# Mutating a nanobody against a Lactobacillus RelE/StbE toxin

The surface this nanobody covers comprises an N-terminal strand, neighbouring helices bearing lysines and hydrophobic residues, and the C-terminal tip. It belongs to a Lactobacillus type II toxin-antitoxin mRNA interferase of the RelE/StbE family. All structures and outcomes here are computed, and no binding has been measured.

Target: MKQVEVYFSPTYKKELKKLKKKNYPIKLITQCLKAIIAQDNKILKKIKHHSLQGNWKGFNEFHPGRLSSNSNLNYDQWIVIYTFSKNKLILTLVSTGNHEILTKHKPKTLLNNKL

Starting nanobody: EVQLVESGGGVVQPGGSLRLSCAASGFTFEDYSMYWYRQAAGIERELIASILFDGDAIYVDSVKGRFTISRDNSENTMYLQMNSLRAEDTGLYYCARPASSNRGVSFRSNPPYAYWGQGTLVTVSS

The predicted pose of the binder on its target:
């Protein structure tokens, strides 16, 4: 795989700042991205990485909280949604939060928030 | 206008430490991921560390465990704490800002960014 550059949607940046204020372990996202880019199937399975369907076709989801070493914190609802460009050179983080974001947002709206 | 000014370089023996600063002005610093690059004589600039807008840090393998990137958004300043310095760390150190606040980190070598400082020289010599 060629070099990948990570972009953030404006929605993602706003949501991530909110999670940081709530003391979510947001550093786990970078660990997940390294595994996604390296295609490390062991870690991808652990974070429940998968392609989305229906209105979200072309987007992917993973659970960063499943890499947490702190067993006292339950982040099972915490997801990150991303998409790759067609040539796989750009990875765009489009939204993060709980699974409500799948019903609350529309994929076109997230991409139309100008990268 | 965007300005990036590096400082803190100097001459140090192997095993020593230095702390570099990058003072930023002319843009909303907290919205941007920021980078440190270095350039040894006769070699292309290389990315060594990134700090994302959210404060998360990414390092190349050659500096992991020895260097720490950090930022202070209230002071519009990024730092590079360099410990256990080696002769191969000698070079001109640049801070850089990407072209837009929506651009993040490269997990490999990256093309040049839009804005650079003038550099600060680090010399590690026995």
């Amino acid at each position: 795989m060629k070099q990948v550059e990570v972009y953030f949607s404006p929605t993602y940046k706003k949501e991530l700042k909110k999670l940081k204020k709530k003391n979510y372990p947001i550093k786990l996202i970078t660990q997940c991205l390294k595994a996604i880019i390296a295609q490390d199937n062991k870690i991808l399975k652990k974070i429940k990485h998968h392609s989305l369907q229906g209105n979200w076709k072309g987007f992917n989801e993973f659970h960063p909280g499943r890499l947490s070493s702190n067993s006292n914190l339950n982040y099972d609802q915490w997801i990150v949604i991303y998409t790759f460009s067609k040539n796989k050179l750009i990875l765009t983080l489009v939204s993060t939060g709980n699974h409500e974001i799948l019903t609350k947002h529309k994929p076109k709206t997230l991409l139309n928030n100008k990268l | 206008e965007v300005q990036l000014v590096e400082s803190g370089g100097g001459v140090v023996q192997p095993g020593g430490s230095l702390r570099l600063s990058c003072a930023a002005s002319g843009f909303t610093f907290e919205d941007y991921s920021m980078y440190w690059y270095r350039q040894a004589a006769g070699i292309e600039r290389e990315l060594i560390a990134s700090i994302l807008f959210d404060g998360d840090a990414i390092y190349v393998d050659s500096v992991k465990g020895r260097f720490t990137i950090s930022r202070d958004n209230s002071e519009n300043t990024m730092y590079l704490q360099m410990n256990s310095l080696r002769a191969e760390d000698t070079g001109l150190y640049y801070c850089a800002r990407p072209a837009s606040s929506n651009r993040g980190v490269s997990f490999r070598s990256n093309p040049p960014y839009a804005y650079w400082g003038q550099g600060t020289l680090v010399t590690v010599s026995s």

Numbering is sequential along each chain, not an antibody scheme. Each variant mutates the best design so far, and its mutations carry forward only where stated.

## Phe53→Thr, Asn102→Ile, Arg108→His

Q: Binder Phe53 rests against target Phe8, Lys13, Leu16 and Lys17. Binder Asn102 hydrogen-bonds to target Phe8 and Lys114, and Arg108 to target Met1. Are these mutations expected to enhance or reduce affinity?

A: They are expected to reduce it greatly. No reliable pose emerges, so the responsible mutation is unclear.

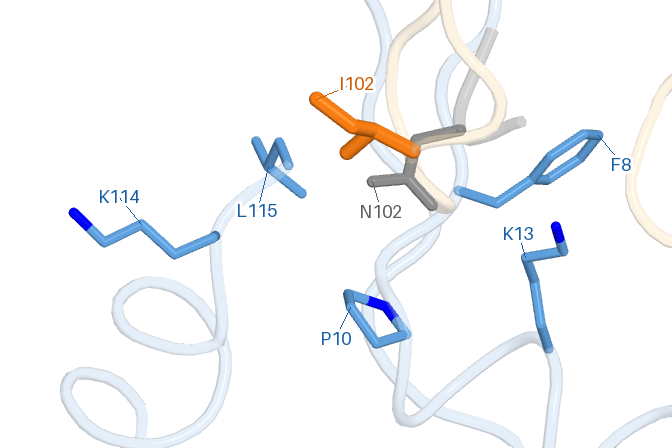
Asn102→Ile near target Phe8, Lys114 and Leu115, with the old side chain gray, the new orange and target residues blue. The close-ups each come from a single predicted structure, whose polar contacts are dashed; the description keeps to bonds found in a majority of the models.

## Ile58→Arg

Q: Ile58, in CDR2, touches target Thr30. What happens to binding with arginine?

A: Predicted binding gets much weaker, and the nanobody's placement is uncertain. A long cation may be unwelcome near target Lys34.

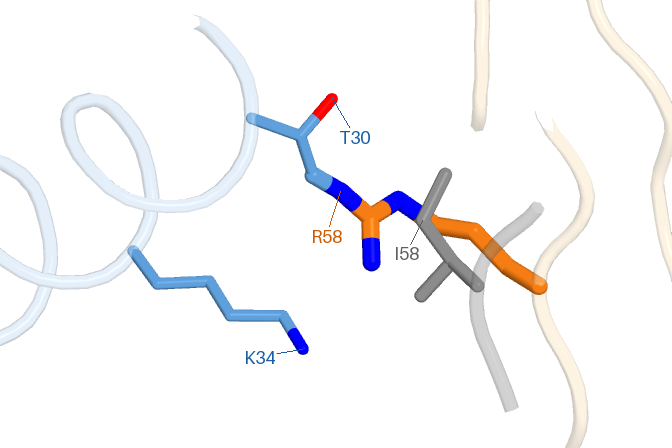
Ile58→Arg beside target Thr30 and Lys34.

## Val105→Glu, Phe107→Arg, Arg108→Lys

Q: In CDR3, Val105 and Phe107 pair backbones with target Val6 and Val4. Phe107 also covers target Leu33 and Ile37, while Arg108 meets target Met1. Would this variant be preferred?

A: No, the best design so far is predicted to bind far better. The pose is unresolved, but charges plausibly suit this hydrophobic patch poorly.

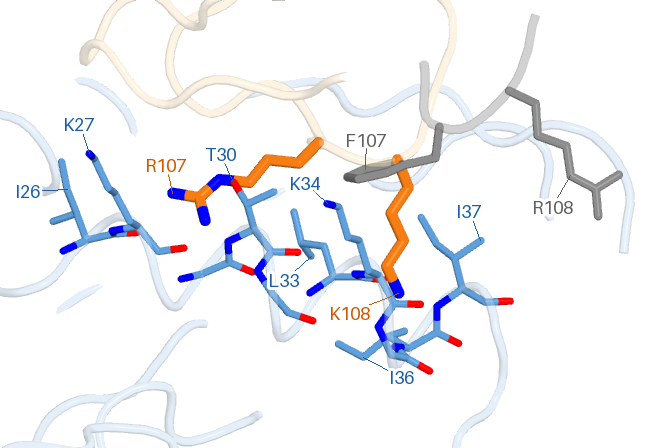
Phe107→Arg and Arg108→Lys with target Thr30, Leu33, Lys34 and Ile37.

## Asp56→Tyr

Q: Binder Asp56 touches target Lys27 and hydrogen-bonds to Thr30. Does tyrosine weaken binding?

A: Yes, in the prediction. No dependable geometry results, though losing a small, acidic hydrogen-bond acceptor beside a lysine may matter.

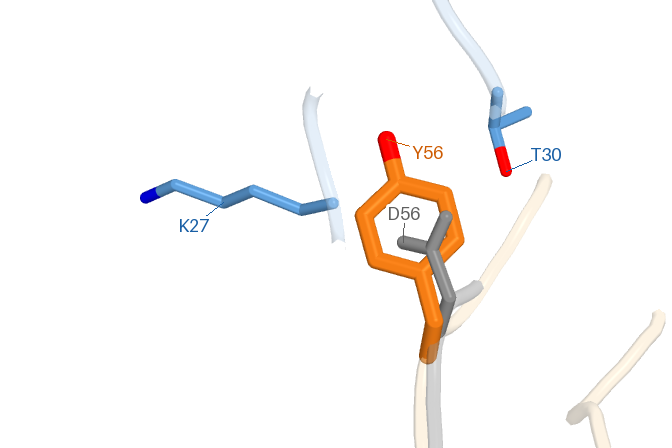
Asp56→Tyr beside target Lys27 and Thr30.

## Gly104→Met

Q: Binder Gly104 pairs backbones with target Val6. Does methionine make a stronger or weaker binder?

A: A weaker one, as modelled. Methionine keeps the pairing and reaches target Phe8, Leu33 and Leu93, but contacts elsewhere disappear, including binder Asp31's salt bridge to target Lys17. The added bulk may shift the other loops.

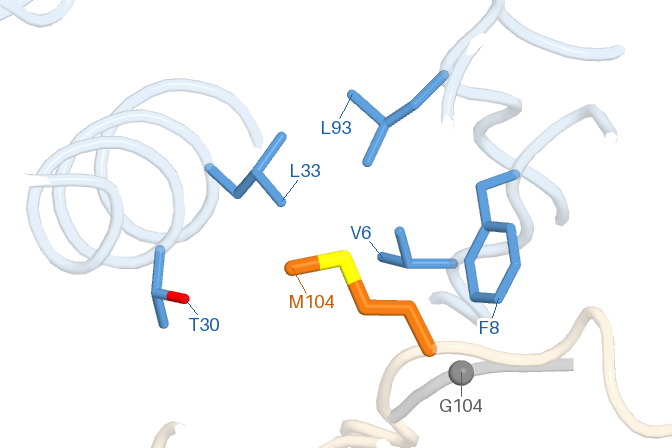
Gly104→Met among target Val6, Phe8, Leu33 and Leu93.

## Ser101→Lys, Arg103→His, Ser109→Arg

Q: Binder Ser101 makes a backbone hydrogen bond to target Lys13, Arg103 salt-bridges to target Glu5 and touches Tyr7, and binder Ser109 lacks a steady partner. Does this variant improve, impair or maintain binding?

A: Predicted binding is about maintained. Lys101 keeps the backbone bond, His103 hydrogen-bonds to Glu5 and touches Tyr7, and Arg109 stays free. Retaining the same partners probably explains the tolerance.

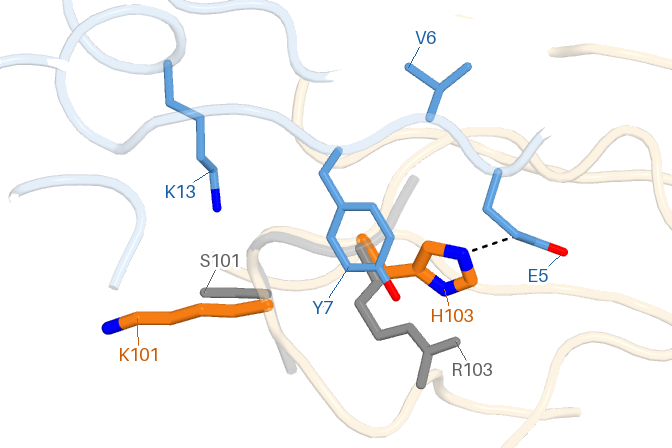
Arg103→His and Ser101→Lys with target Glu5, Tyr7 and Lys13.

## Asp54→Ser

Q: Binder Asp54 lies against target Leu16 and Ile26, with a backbone hydrogen bond to Lys20. Should serine enhance or reduce affinity?

A: It is expected to enhance it, and is carried forward. Serine keeps only the Lys20 bond. Removing a carboxylate from hydrophobic neighbours probably avoids the cost of stripping water from a charge.

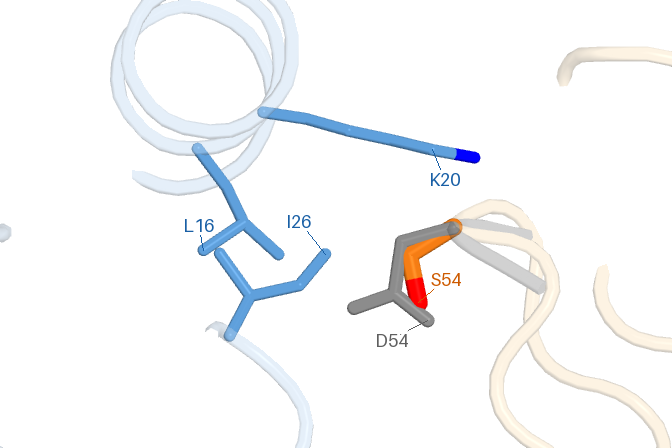
Asp54→Ser near target Leu16, Lys20 and Ile26.

## Asp31→Asn, Phe53→Ile, Ser106→Val

Q: Binder Asp31 salt-bridges to target Lys17, Phe53 sits against target Phe8 and Leu16, and Ser106 grazes target Val4 and Glu5. What happens to binding when all three change?

A: Computed binding gets much weaker, with no trustworthy pose. Losing the charge, the ring or both could be responsible.

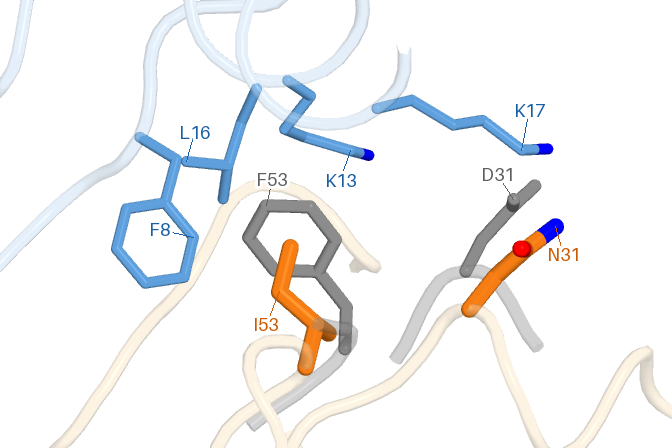
Phe53→Ile and Asp31→Asn with target Phe8, Lys13, Leu16 and Lys17.

## Ser101→Pro, Arg103→Phe, Arg108→Asn

Q: These binder positions contact target Lys13, Tyr7 and Gln3, respectively. Would this variant be preferred over the best design so far?

A: Yes, it is predicted to bind better, and all three mutations stay. Pro101 retains the Lys13 bond, Phe103 lies on target Glu5 and Tyr7, and Asn108 nestles against target Met1 through Gln3, hydrogen-bonding to Lys2's backbone. A closer N-terminal fit may help, though no mutation is isolated.

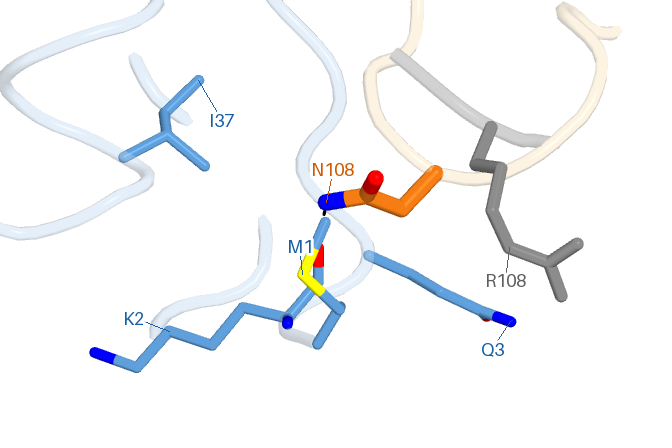
Arg108→Asn beside target Met1, Lys2 and Gln3.

## Phe53→Tyr, Asn102→His, Asn108→Asp

Q: Binder Phe53 touches target Phe8 and the adjacent helix, while Asn102 and Asn108 bond to the backbones of target Phe8 and Lys2. Do these mutations weaken binding?

A: Yes, predicted binding drops sharply. The complex cannot be modelled confidently, so contacts offer no explanation.

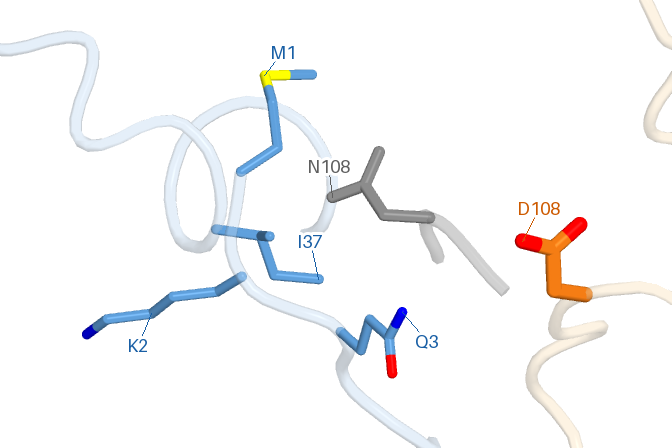
Asn108→Asp near target Met1, Lys2 and Gln3.

## Ser54→Phe

Q: Binder Ser54 makes just its backbone bond to target Lys20. Does phenylalanine give a stronger or weaker binder?

A: A weaker one is predicted, although the bond survives and the ring reaches target Leu16 and Ile26. Serine outperforms both aspartate and phenylalanine, suggesting that small size matters here.

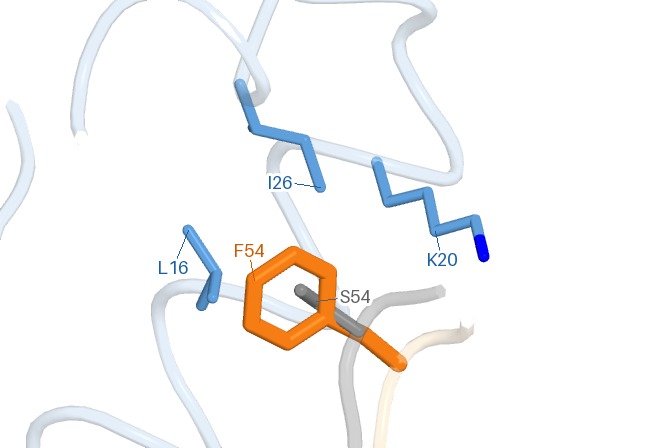
Ser54→Phe with target Leu16, Lys20 and Ile26.

## Gly55→Asp

Q: Binder Gly55 only brushes target Lys20. Does aspartate improve, impair or maintain binding?

A: It roughly maintains modelled binding. A salt bridge to Lys20 forms, but competition from water may cancel its benefit.

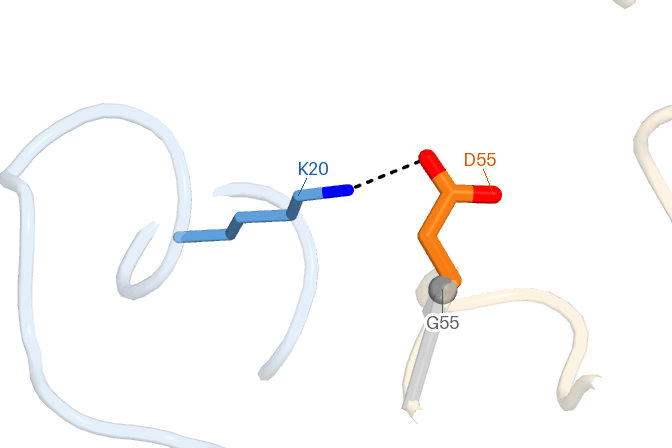
Gly55→Asp beside target Lys20.

## Phe53→Met, Phe107→Tyr, Asn108→Leu

Q: Binder Phe53 spans target Phe8 and the adjacent helix, Phe107 covers target Val6, Leu33, Lys34 and Ile37, and Asn108 bonds to target Lys2. Should affinity rise or fall?

A: It is expected to fall steeply. Met53 merely skims target Lys13, Tyr107 leaves Val6, Leu33 and Lys34, and Leu108 loses the Lys2 bond. Binder Asp31 and Ser54 also lose their bonds, suggesting a general loosening from the helices.

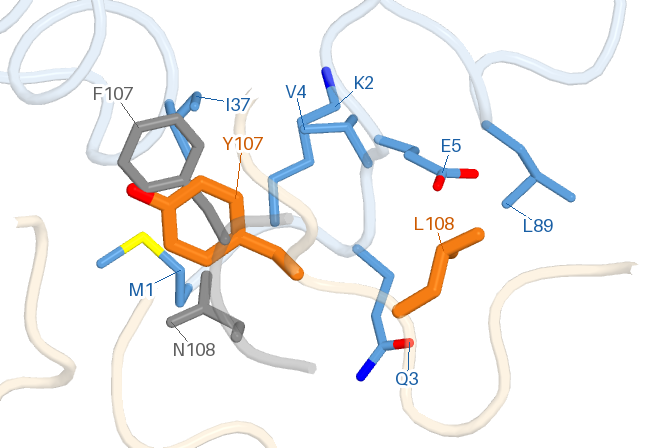
Phe107→Tyr and Asn108→Leu near target Met1, Gln3, Val4 and Ile37.

## Phe53→Val, Ser54→Gln, Ser106→His

Q: Binder Phe53 and Ser54 meet the target helix from Lys13 to Lys20, and Ser106 lightly touches the target strand. What happens to binding in this variant?

A: It is predicted to get much weaker, with no settled pose. Every variant replacing Phe53 has fared very poorly, which implicates its ring, although other mutations always accompany the change.

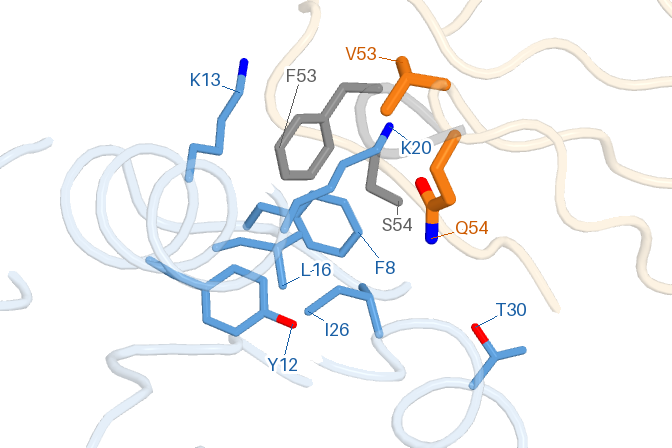
Phe53→Val and Ser54→Gln with target Phe8, Lys13, Leu16 and Lys20.

## Ile58→Leu, Val105→Phe, Ser109→Gly

Q: These binder positions touch target Thr30, Val6 and Gln3, respectively. Would this variant be preferred for engaging the target?

A: Yes, computed binding is better, and all three mutations are kept. Leu58 still touches Thr30, Gly109 scarcely reaches Gln3, and binder Ser106 gains a hydrogen bond to Gln3. Phe105 extends onto target Phe8 and Leu33, a plausible but unproven source of the gain.

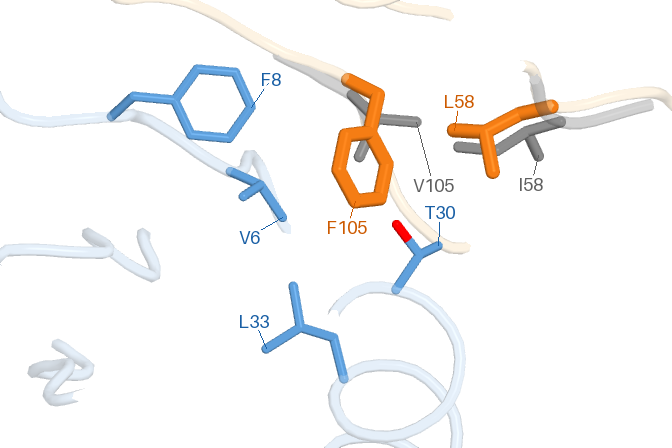
Val105→Phe and Ile58→Leu with target Val6, Phe8, Thr30 and Leu33.

## Phe103→Lys, Phe105→Leu, Pro112→Ser

Q: Binder Phe103 contacts target Glu5 and Tyr7, Phe105 covers target Val6, Phe8 and Leu33, and Pro112 grazes target Gln3 and Glu5. Do these mutations weaken binding?

A: No, predicted binding looks essentially unaffected. Lys103 retains Tyr7, Leu105 retains Val6 and Phe8, and Ser112 stays peripheral. Leucine apparently supplies enough hydrophobic surface.

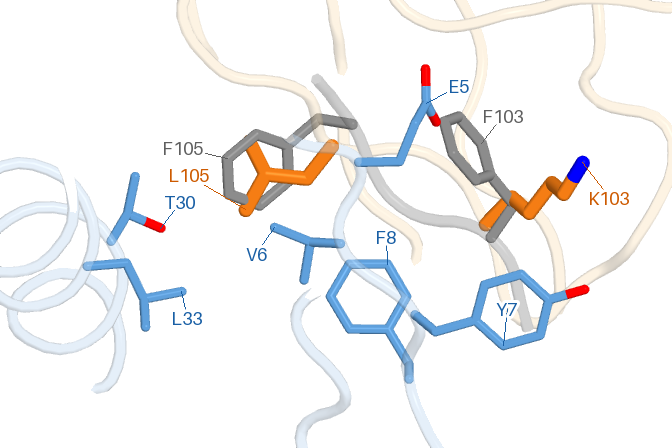
Phe105→Leu and Phe103→Lys along target Glu5, Val6, Tyr7 and Phe8.

## Ser54→Phe, Asn102→Leu, Phe105→Gln

Q: Binder Ser54 bonds to target Lys20, Asn102 bonds to target Phe8 and Lys114, and Phe105 covers the hydrophobic patch. Is this variant a stronger or weaker binder?

A: A weaker one, by prediction. Phe54 again meets target Leu16 and Ile26, Leu102 loses the Lys114 bond, and Gln105 gives up target Phe8 and Leu33. Ser54→Phe is unfavorable alone, so the others' contributions are uncertain.

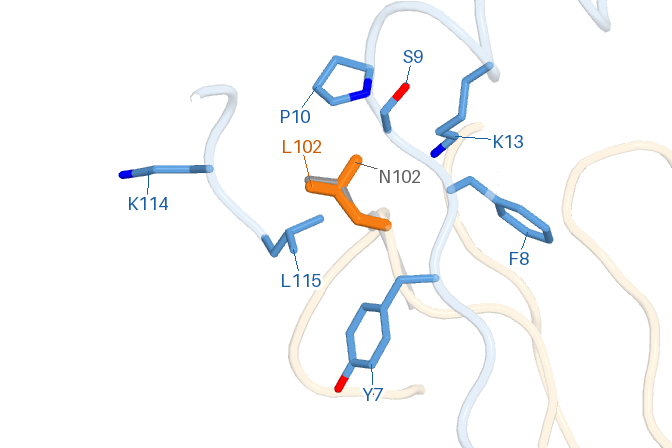
Asn102→Leu near target Phe8, Pro10, Lys114 and Leu115.

## Phe107→Met

Q: Binder Phe107 pairs backbones with target Val4 and covers Val6, Leu33, Lys34 and Ile37. Does methionine improve, impair or maintain binding?

A: Expected binding is about the same, so phenylalanine stays. Methionine preserves the pairing and the Lys34 and Ile37 contacts, suggesting that a flexible hydrophobic chain suffices.

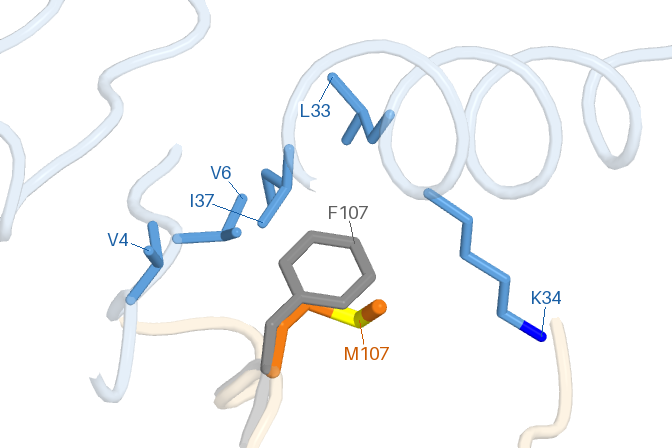
Phe107→Met with target Val4, Leu33, Lys34 and Ile37.

## The resulting design and what this target wants

The best design overall combines Asp54→Ser, Ile58→Leu, Ser101→Pro, Arg103→Phe, Val105→Phe, Arg108→Asn and Ser109→Gly. Its interface is confidently modelled, and it is predicted to bind far better than the start.

Final nanobody: EVQLVESGGGVVQPGGSLRLSCAASGFTFEDYSMYWYRQAAGIERELIASILFSGDALYVDSVKGRFTISRDNSENTMYLQMNSLRAEDTGLYYCARPASPNFGFSFNGNPPYAYWGQGTLVTVSS

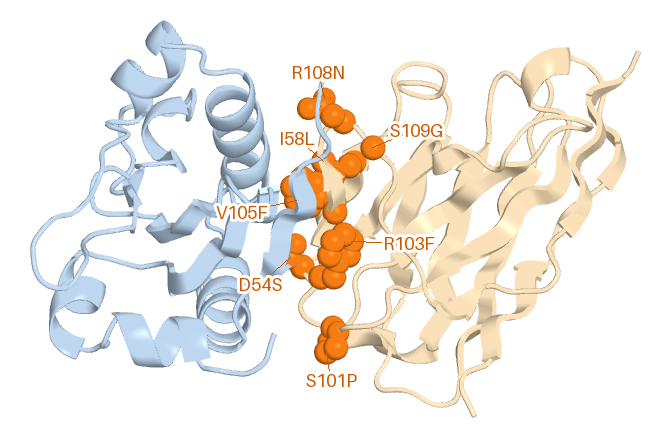
The whole final complex, with the target pale blue, the binder pale orange and side chains differing from the start as orange spheres.

The predictions favor a CDR3 whose backbone pairs with target Val4, Val6 and Phe8 through binder positions 102, 104, 105 and 107. They favor glycine at 104 and hydrophobic side chains at 105 (phenylalanine or leucine) and 107 (phenylalanine or methionine). Binder Asn102 and Asn108 reach backbone at the target's two ends, while position 103 tolerates varied chemistry.

Against the helices, the favored binder has Phe53, a small serine at 54, aspartate at 56 and an aliphatic residue at 58, with Asp31 facing target Lys17.

The predictions discourage bulk at binder positions 54 and 104, tyrosine at 56 and arginine at 58. Less directly, combined mutations argue against replacing Phe53 or putting charges at 105 and 107. Extra contacts alone do not ensure better predicted binding.